# A helical minibinder against a gammaproteobacterial FHA domain

A tyrosine lies among the β-strands of this binding site, with hydrophobic side chains and polar groups around it. The target is an FHA domain-containing protein from Gammaproteobacteria, and the binder is a 67-residue minibinder. All structures and binding changes here come from a prediction model, not from measurement.

Target sequence: MAKFSVYSIGRSAEVDVQLSDSTVSRSHAELLITADGKYYLSDCNSSAGTYVVKGATKTAIKQAYVEQLDSLCFGDYQVTLQQLLSKIEQGSKLAKQLEPSAKDELPSGPVHRDPSSGEIIGDK

Starting binder: QEEEEDEMEFLEALGADPEMRELLLEMFNYLRQAARRGDDDEETRRARRFFERMYRRIREAYRAQRQ

In silico complex, binder last:
């Protein structure tokens, strides 16, 4: 069991979570996940910054604890931590070819045609 | 030894943020044990780099607040 897992986030094809937005740096941020379920986000000296959004307040961070329902901004790209984790898991599922429980996949997160009911992350 | 004493003073200053202190100590011990075992896999290297950046930034912020 890996006690600490680190995932890179950025526009580069070499990071673990690739975000397609021109304001996202190639190596923008890294997410630490602990075995006991804590999340720590670290900005990698990005050009446009990394932010945590709580309600109407958007706060620039260098590194901070984050929770699954927090909204995060990498430059102008906004995503919840929960959605970010889903992107990481999708990479794992694709390589692993998981057996979904029949057709009853989790309703949250983007699936092929039904990421969160009608409000697809922008036009994708 | 002198670095060890400096580390103890720094960790005591983090008393106002016990969750961060706990994380730092857990990562430090994990990485130390990984080094003793000779672990050099990708996950360990990523965790080590993350820890070093995190630790440096916390230490720099701590010193800046003391101004």

That tyrosine is target Tyr40, initially covered by binder Met20 and Leu23 from helix 2 and Phe50 and Met54 from helix 3. Arginines on helix 3 reach the polar parts of the site. Each variant is made from the running best, and all mutations are in the binder.

## Alanine in place of Glu19, tryptophan in place of Met27, phenylalanine in place of Arg53, leucine in place of Met54

So, this variant versus the running best, the starting design: the variant is predicted to bind far more weakly. Beforehand, Glu19 rests on target Tyr65, Met27 on target Phe4 and Leu32, and Met54 on target Tyr40, while Arg53 forms a salt bridge with target Glu30. The variant cannot be placed reliably, so its contacts are unknown. Lost charge pairing or tryptophan's bulk could contribute, but no mutation is isolated.

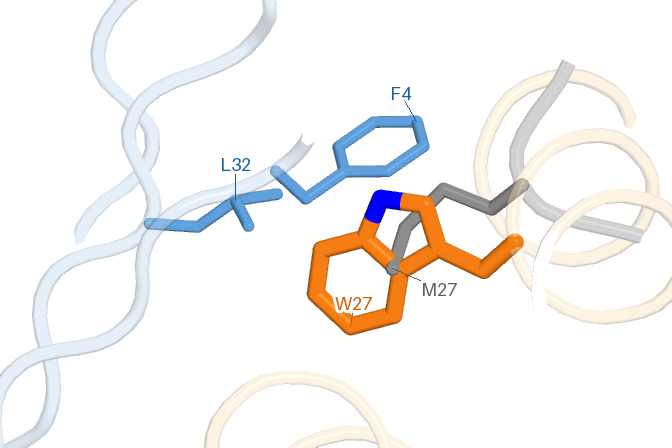
Tryptophan (orange) in place of binder Met27 (gray), with target Phe4 and Leu32 (blue). The close-ups each come from a single predicted structure, whose polar contacts are dashed; the text goes by what most predictions agree on, which may be fewer bonds.

## Leucine in place of Glu26, proline in place of Ala47

This pair is expected to weaken binding. On helix 2, Leu26 removes a negative charge near target Asp36 and meets target Phe4. Pro47 presses on target Val6, which alanine only grazes. However, the binder shifts, parting Met20 from target Tyr40 and Leu23 from target Tyr65. Proline may distort helix 3, though its effect is not separated from leucine's.

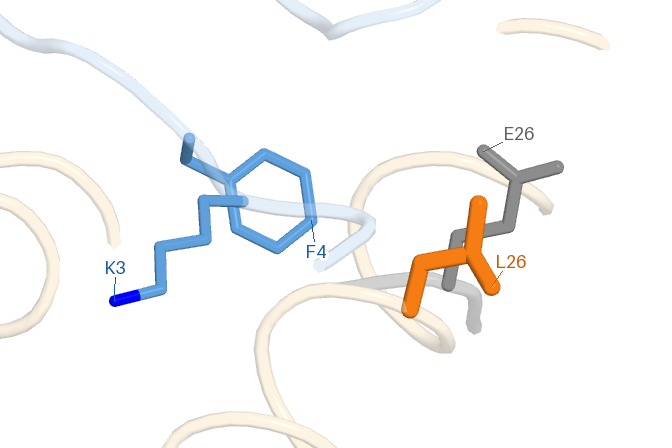
Leucine in place of binder Glu26, with target Lys3 and Phe4.

## Tyrosine in place of Glu19, phenylalanine in place of Leu23, lysine in place of Arg46, serine in place of Arg57

When these mutations are applied, modelled binding weakens sharply. In a shifted pose, Tyr19 stays on target Tyr65, while Phe23 leaves that ring and adds target Phe4 and Thr34. Lys46 lacks arginine's salt bridge to target Asp16 and hydrogen bond to the target Val6 backbone. Ser57 gives up hydrogen bonds to target Ser42, Asp43, Asn45 and Lys62. The new packing apparently cannot offset the combined disruption.

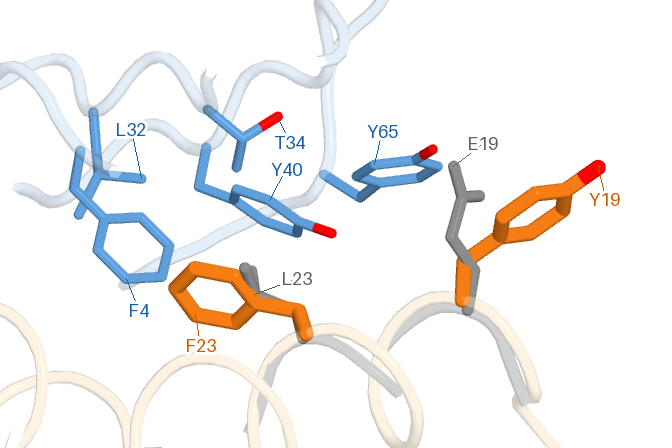
Phenylalanine in place of binder Leu23 and tyrosine in place of Glu19, with the old binder laid onto the new pose beside target Phe4, Leu32, Thr34, Tyr40 and Tyr65.

## Glutamine in place of Met27, lysine in place of Arg46

This pair likely disfavors complex formation, according to the prediction. Gln27 keeps methionine's contacts with target Phe4 and Leu32, but brings a polar amide to a greasy patch. Lys46 retains the salt bridge to target Asp16 and loses the hydrogen bond to the target Val6 backbone. Either change could explain the decline.

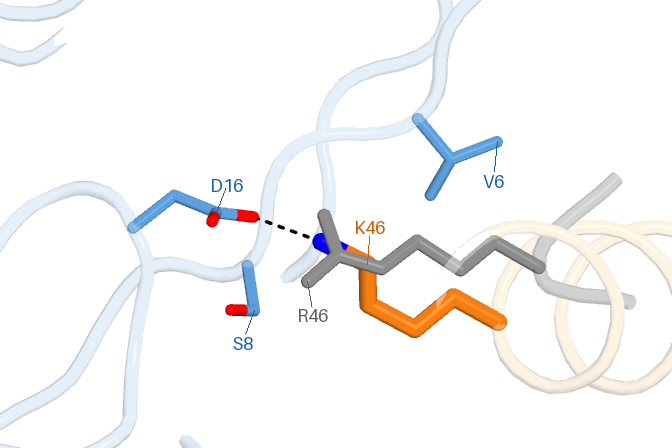
Lysine in place of binder Arg46, with target Val6, Ser8 and Asp16.

## Arginine in place of Glu19

Bottom line on Arg19: predicted binding is essentially unaffected, and the starting design remains the running best. Both residues lie against target Tyr65 and hydrogen-bond to it through their own backbone. Neither interaction requires a particular charge, which may be why the reversal is tolerated.

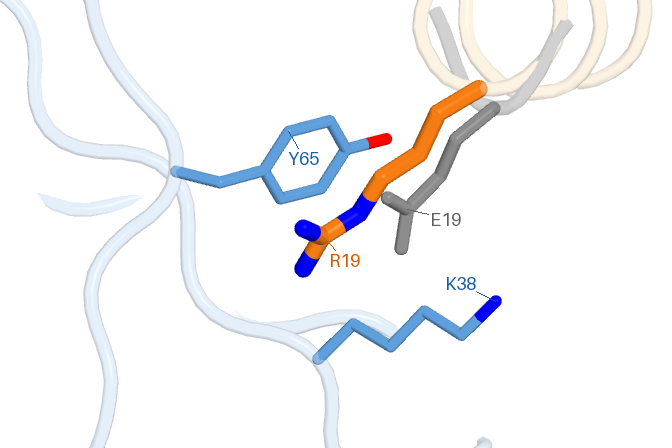
Arginine in place of binder Glu19, with target Lys38 and Tyr65.

## Glutamate in place of Met20

The Glu20 variant, assessed against the target: a gain in predicted affinity. Methionine at this helix 2 position simply leans on target Tyr40. Glutamate keeps that contact and adds a hydrogen bond, a carboxylate being a good partner for a tyrosine hydroxyl. Binder Arg53 also gains a hydrogen bond to target Ser42. Glu20 is carried forward.

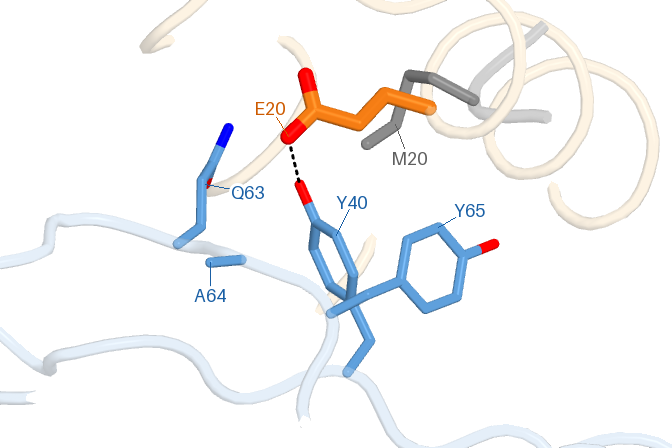
Glutamate in place of binder Met20, with target Tyr40, Gln63, Ala64 and Tyr65.

## Asparagine in place of Arg57

So, the Asn57 variant versus the running best: they are predicted to bind about the same. From helix 3, arginine hydrogen-bonds to target Ser42 and Asn45 and the backbone of target Asp43 and Lys62. Asparagine bonds to target Gln63 instead and stays against target Lys62 and Gln63, while binder Arg53 loses its bond to target Ser42. Arginine's network thus seems replaceable, perhaps because ordering a long side chain has a cost. The running best stays unchanged.

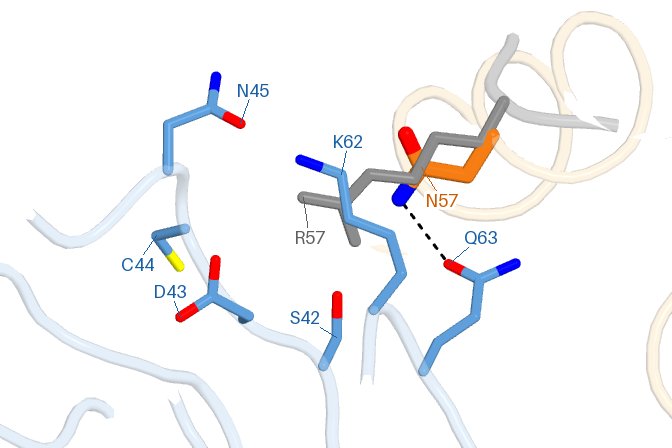
Asparagine in place of binder Arg57, with target Ser42, Asp43, Asn45, Lys62 and Gln63.

## Asparagine in place of Arg53

Asn53 is expected to weaken binding. Short and neutral, it hardly reaches target Glu30, arginine's salt-bridge partner. Further along helix 3, Met54 loses its hold on target Gln63, and Arg57 its hydrogen bond to target Asn45. The salt bridge may therefore help seat this whole stretch of helix.

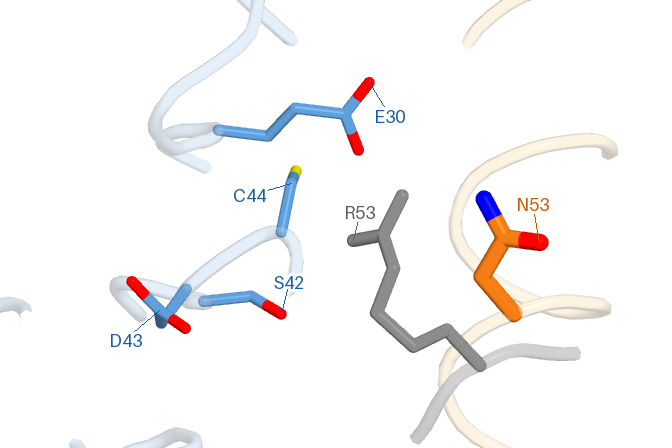
Asparagine in place of binder Arg53, with target Glu30, Ser42, Asp43 and Cys44.

## Arginine in place of both Glu19 and Phe28

When both arginines are introduced, the modelled hold on the target strengthens. Arg19 lies on target Tyr65 and restores the backbone hydrogen bond that Glu19 lacks in the running best. Position 28, also on helix 2, has no lasting target contact before or after. Since Arg19 alone is neutral in the starting design, the gain could reflect its new neighbor Glu20, an indirect effect of Arg28, or both. Both mutations are carried forward.

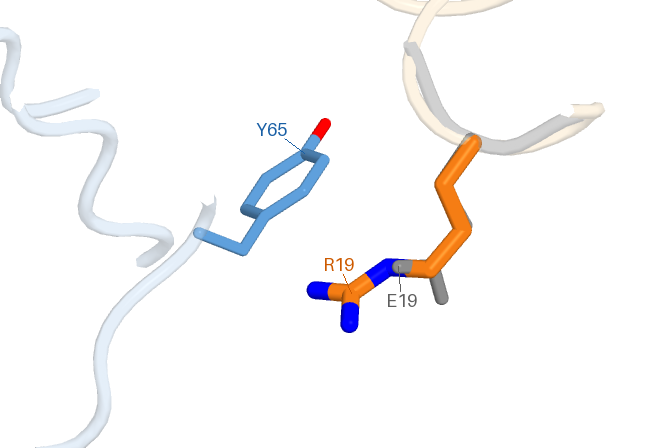
Arginine in place of binder Glu19, with target Tyr65.

## Valine in place of Thr44, lysine in place of Arg59

This pair likely leaves complex formation about as it is, by the model's estimate. Neither helix 3 position engages the target consistently with either side chain, and both substitutions are mild. They are not kept.

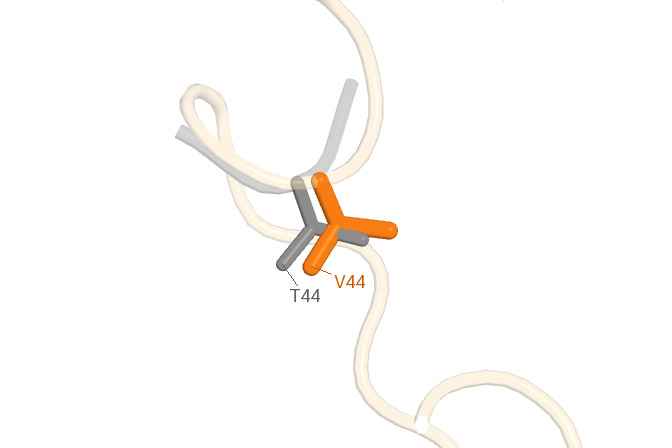
Valine in place of binder Thr44, with no target residue close enough to draw.

## Phenylalanine in place of Ile58

Bottom line on Phe58: computed binding is much the same. Isoleucine only brushes target Gln63, and the larger ring merely skims target Tyr40 and Gln63. Binder Glu20 picks up contact with target Tyr65, without evident benefit. This helix 3 position seems too peripheral to reward the added bulk, and Ile58 stays.

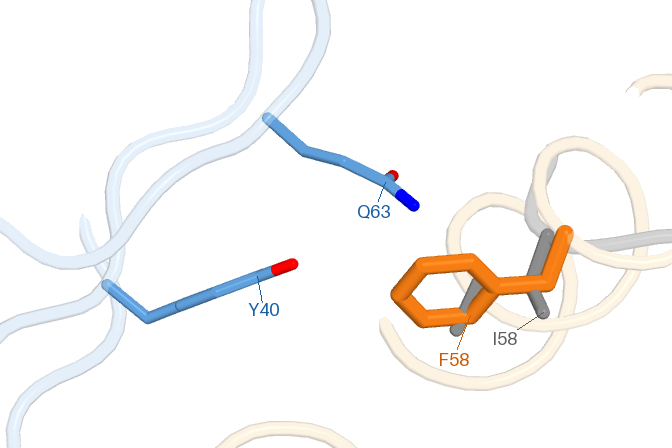
Phenylalanine in place of binder Ile58, with target Tyr40 and Gln63.

## Histidine in place of Asp17

The His17 variant, assessed against the target: no real change in predicted affinity. The position lies in the loop before helix 2, where neither residue makes a persistent target contact. The mutation is not retained.

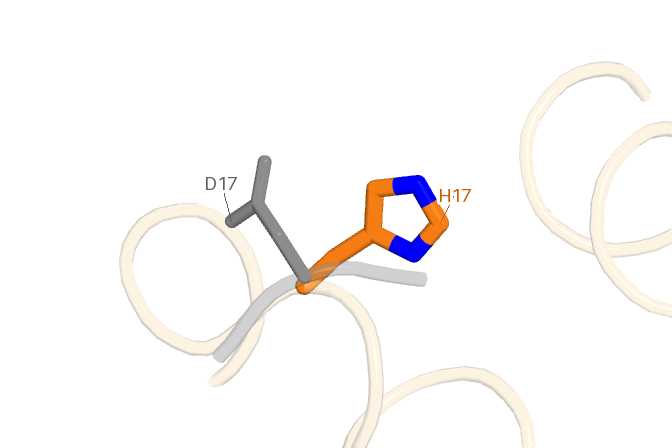
Histidine in place of binder Asp17, with no target residue near enough to show.

## Tyrosine in place of Leu23, lysine in place of both Tyr30 and Phe50, threonine in place of Met54

So, this variant versus the running best: the variant is predicted to bind much more weakly. In the running best, Leu23 covers target Leu32, Tyr40 and Tyr65, and Tyr30 covers target Lys3 and Phe4. Phe50 spans target Val6, Glu30, Leu32, Tyr40 and Ser42, while Met54 meets target Tyr40 and Gln63. No dependable pose emerges for the variant. Making this surface more polar probably dismantles the interface's hydrophobic center, although each mutation's share is unknown.

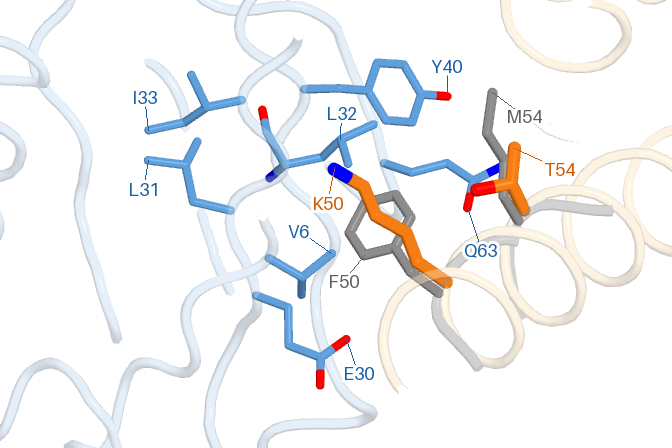
Lysine in place of binder Phe50 and threonine in place of Met54, laid onto the earlier design's pose beside target Val6, Glu30, Leu32, Tyr40 and Gln63.

## Methionine in place of Tyr55

Met55 is expected to weaken binding. Neither side chain has a stable target contact, so the contacts do not explain the result. Tyrosine might support helix 3 within the binder's own fold.

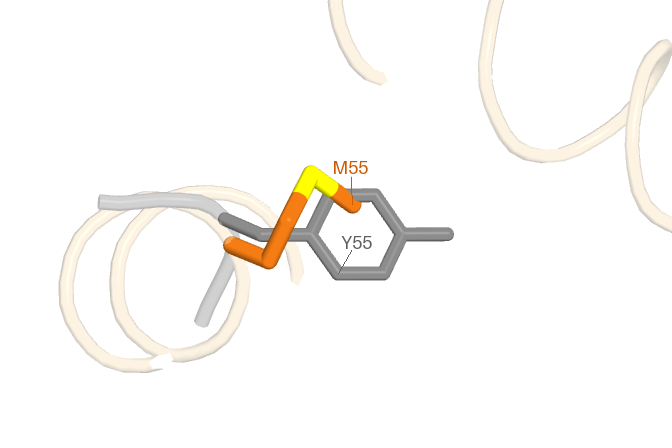
Methionine in place of binder Tyr55, with no target residue within drawing range.

## Glutamine in place of Met54

When Gln54 is introduced, the predicted grip on the target weakens. Methionine nestles against target Tyr40 and Gln63, and its backbone hydrogen-bonds to the latter. Glutamine trades these for a hydrogen bond to target Ser42. Binder Arg57 loses its own bond to that serine, and Arg46 its packing against target Val6. The new polar contact appears to be poor compensation for nonpolar cover over the tyrosine.

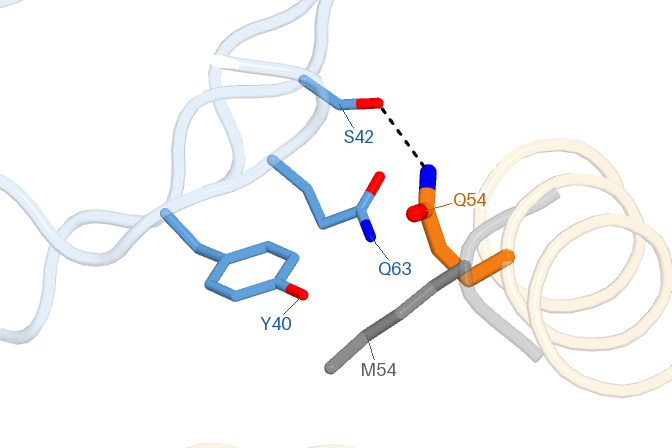
Glutamine in place of binder Met54, with target Tyr40, Ser42 and Gln63.

## Aspartate in place of Glu26, methionine in place of Glu43, valine in place of Ala47, asparagine in place of Arg57

This combination likely favors complex formation, according to the prediction, and becomes the running best. On helix 3, Met43 settles onto target Ser5 and Val6, and Val47 onto target Phe4, where their predecessors make only glancing contact. Asp26, like glutamate, scarcely meets target Phe4. Asn57 again exchanges arginine's network for a hydrogen bond to target Gln63. Because Asn57 alone is neutral in an earlier background, the added hydrophobic packing is a plausible cause, but no variant isolates it.

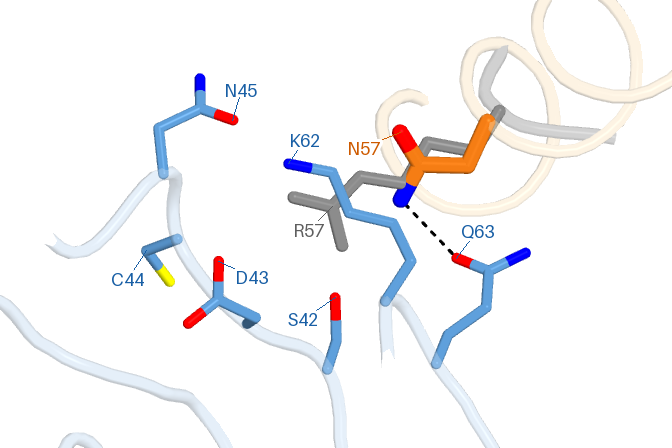
Asparagine in place of binder Arg57, with target Ser42, Asp43, Asn45, Lys62 and Gln63.

## The final design

This last variant is the best overall, with far better predicted binding than the start and a confidently modelled interface. It carries Arg19, Glu20, Asp26, Arg28, Met43, Val47 and Asn57.

Final binder: QEEEEDEMEFLEALGADPRERELLLDMRNYLRQAARRGDDDEMTRRVRRFFERMYRNIREAYRAQRQ

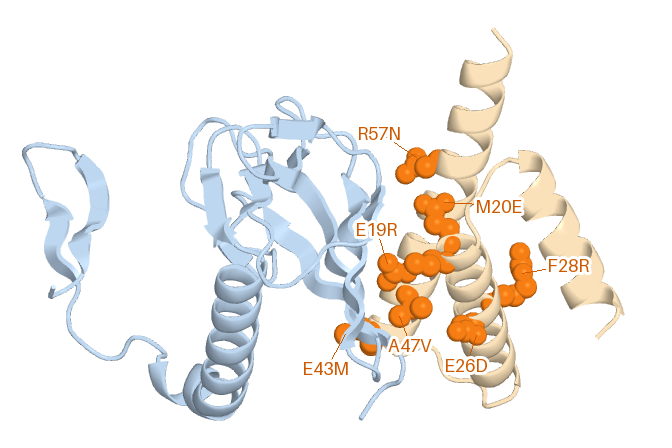
The whole final complex, with the target pale blue, the binder pale orange and side chains that differ from the start as orange spheres.

## What this target wants from a binder

The predictions favor nonpolar cover over target Phe4, Val6, Leu32 and Tyr40. Binder Leu23, Met27, Tyr30, Phe50 and Met54 supply it, and Met43 and Val47 extend it. Of these, only Met54 is tested alone.

Around that center, they favor matched polar partners: glutamate at binder position 20 for target Tyr40, arginine at 53 for target Glu30, and probably arginine at 46 for target Asp16 and the target Val6 backbone. Binder position 57 accepts arginine or asparagine, and position 19 accepts either charge against target Tyr65.

They disfavor making the center polar, replacing binder Arg53 with a short neutral residue and, less certainly, putting proline in helix 3. Residues away from the target also deserve care, since methionine in place of binder Tyr55 lowers predicted binding.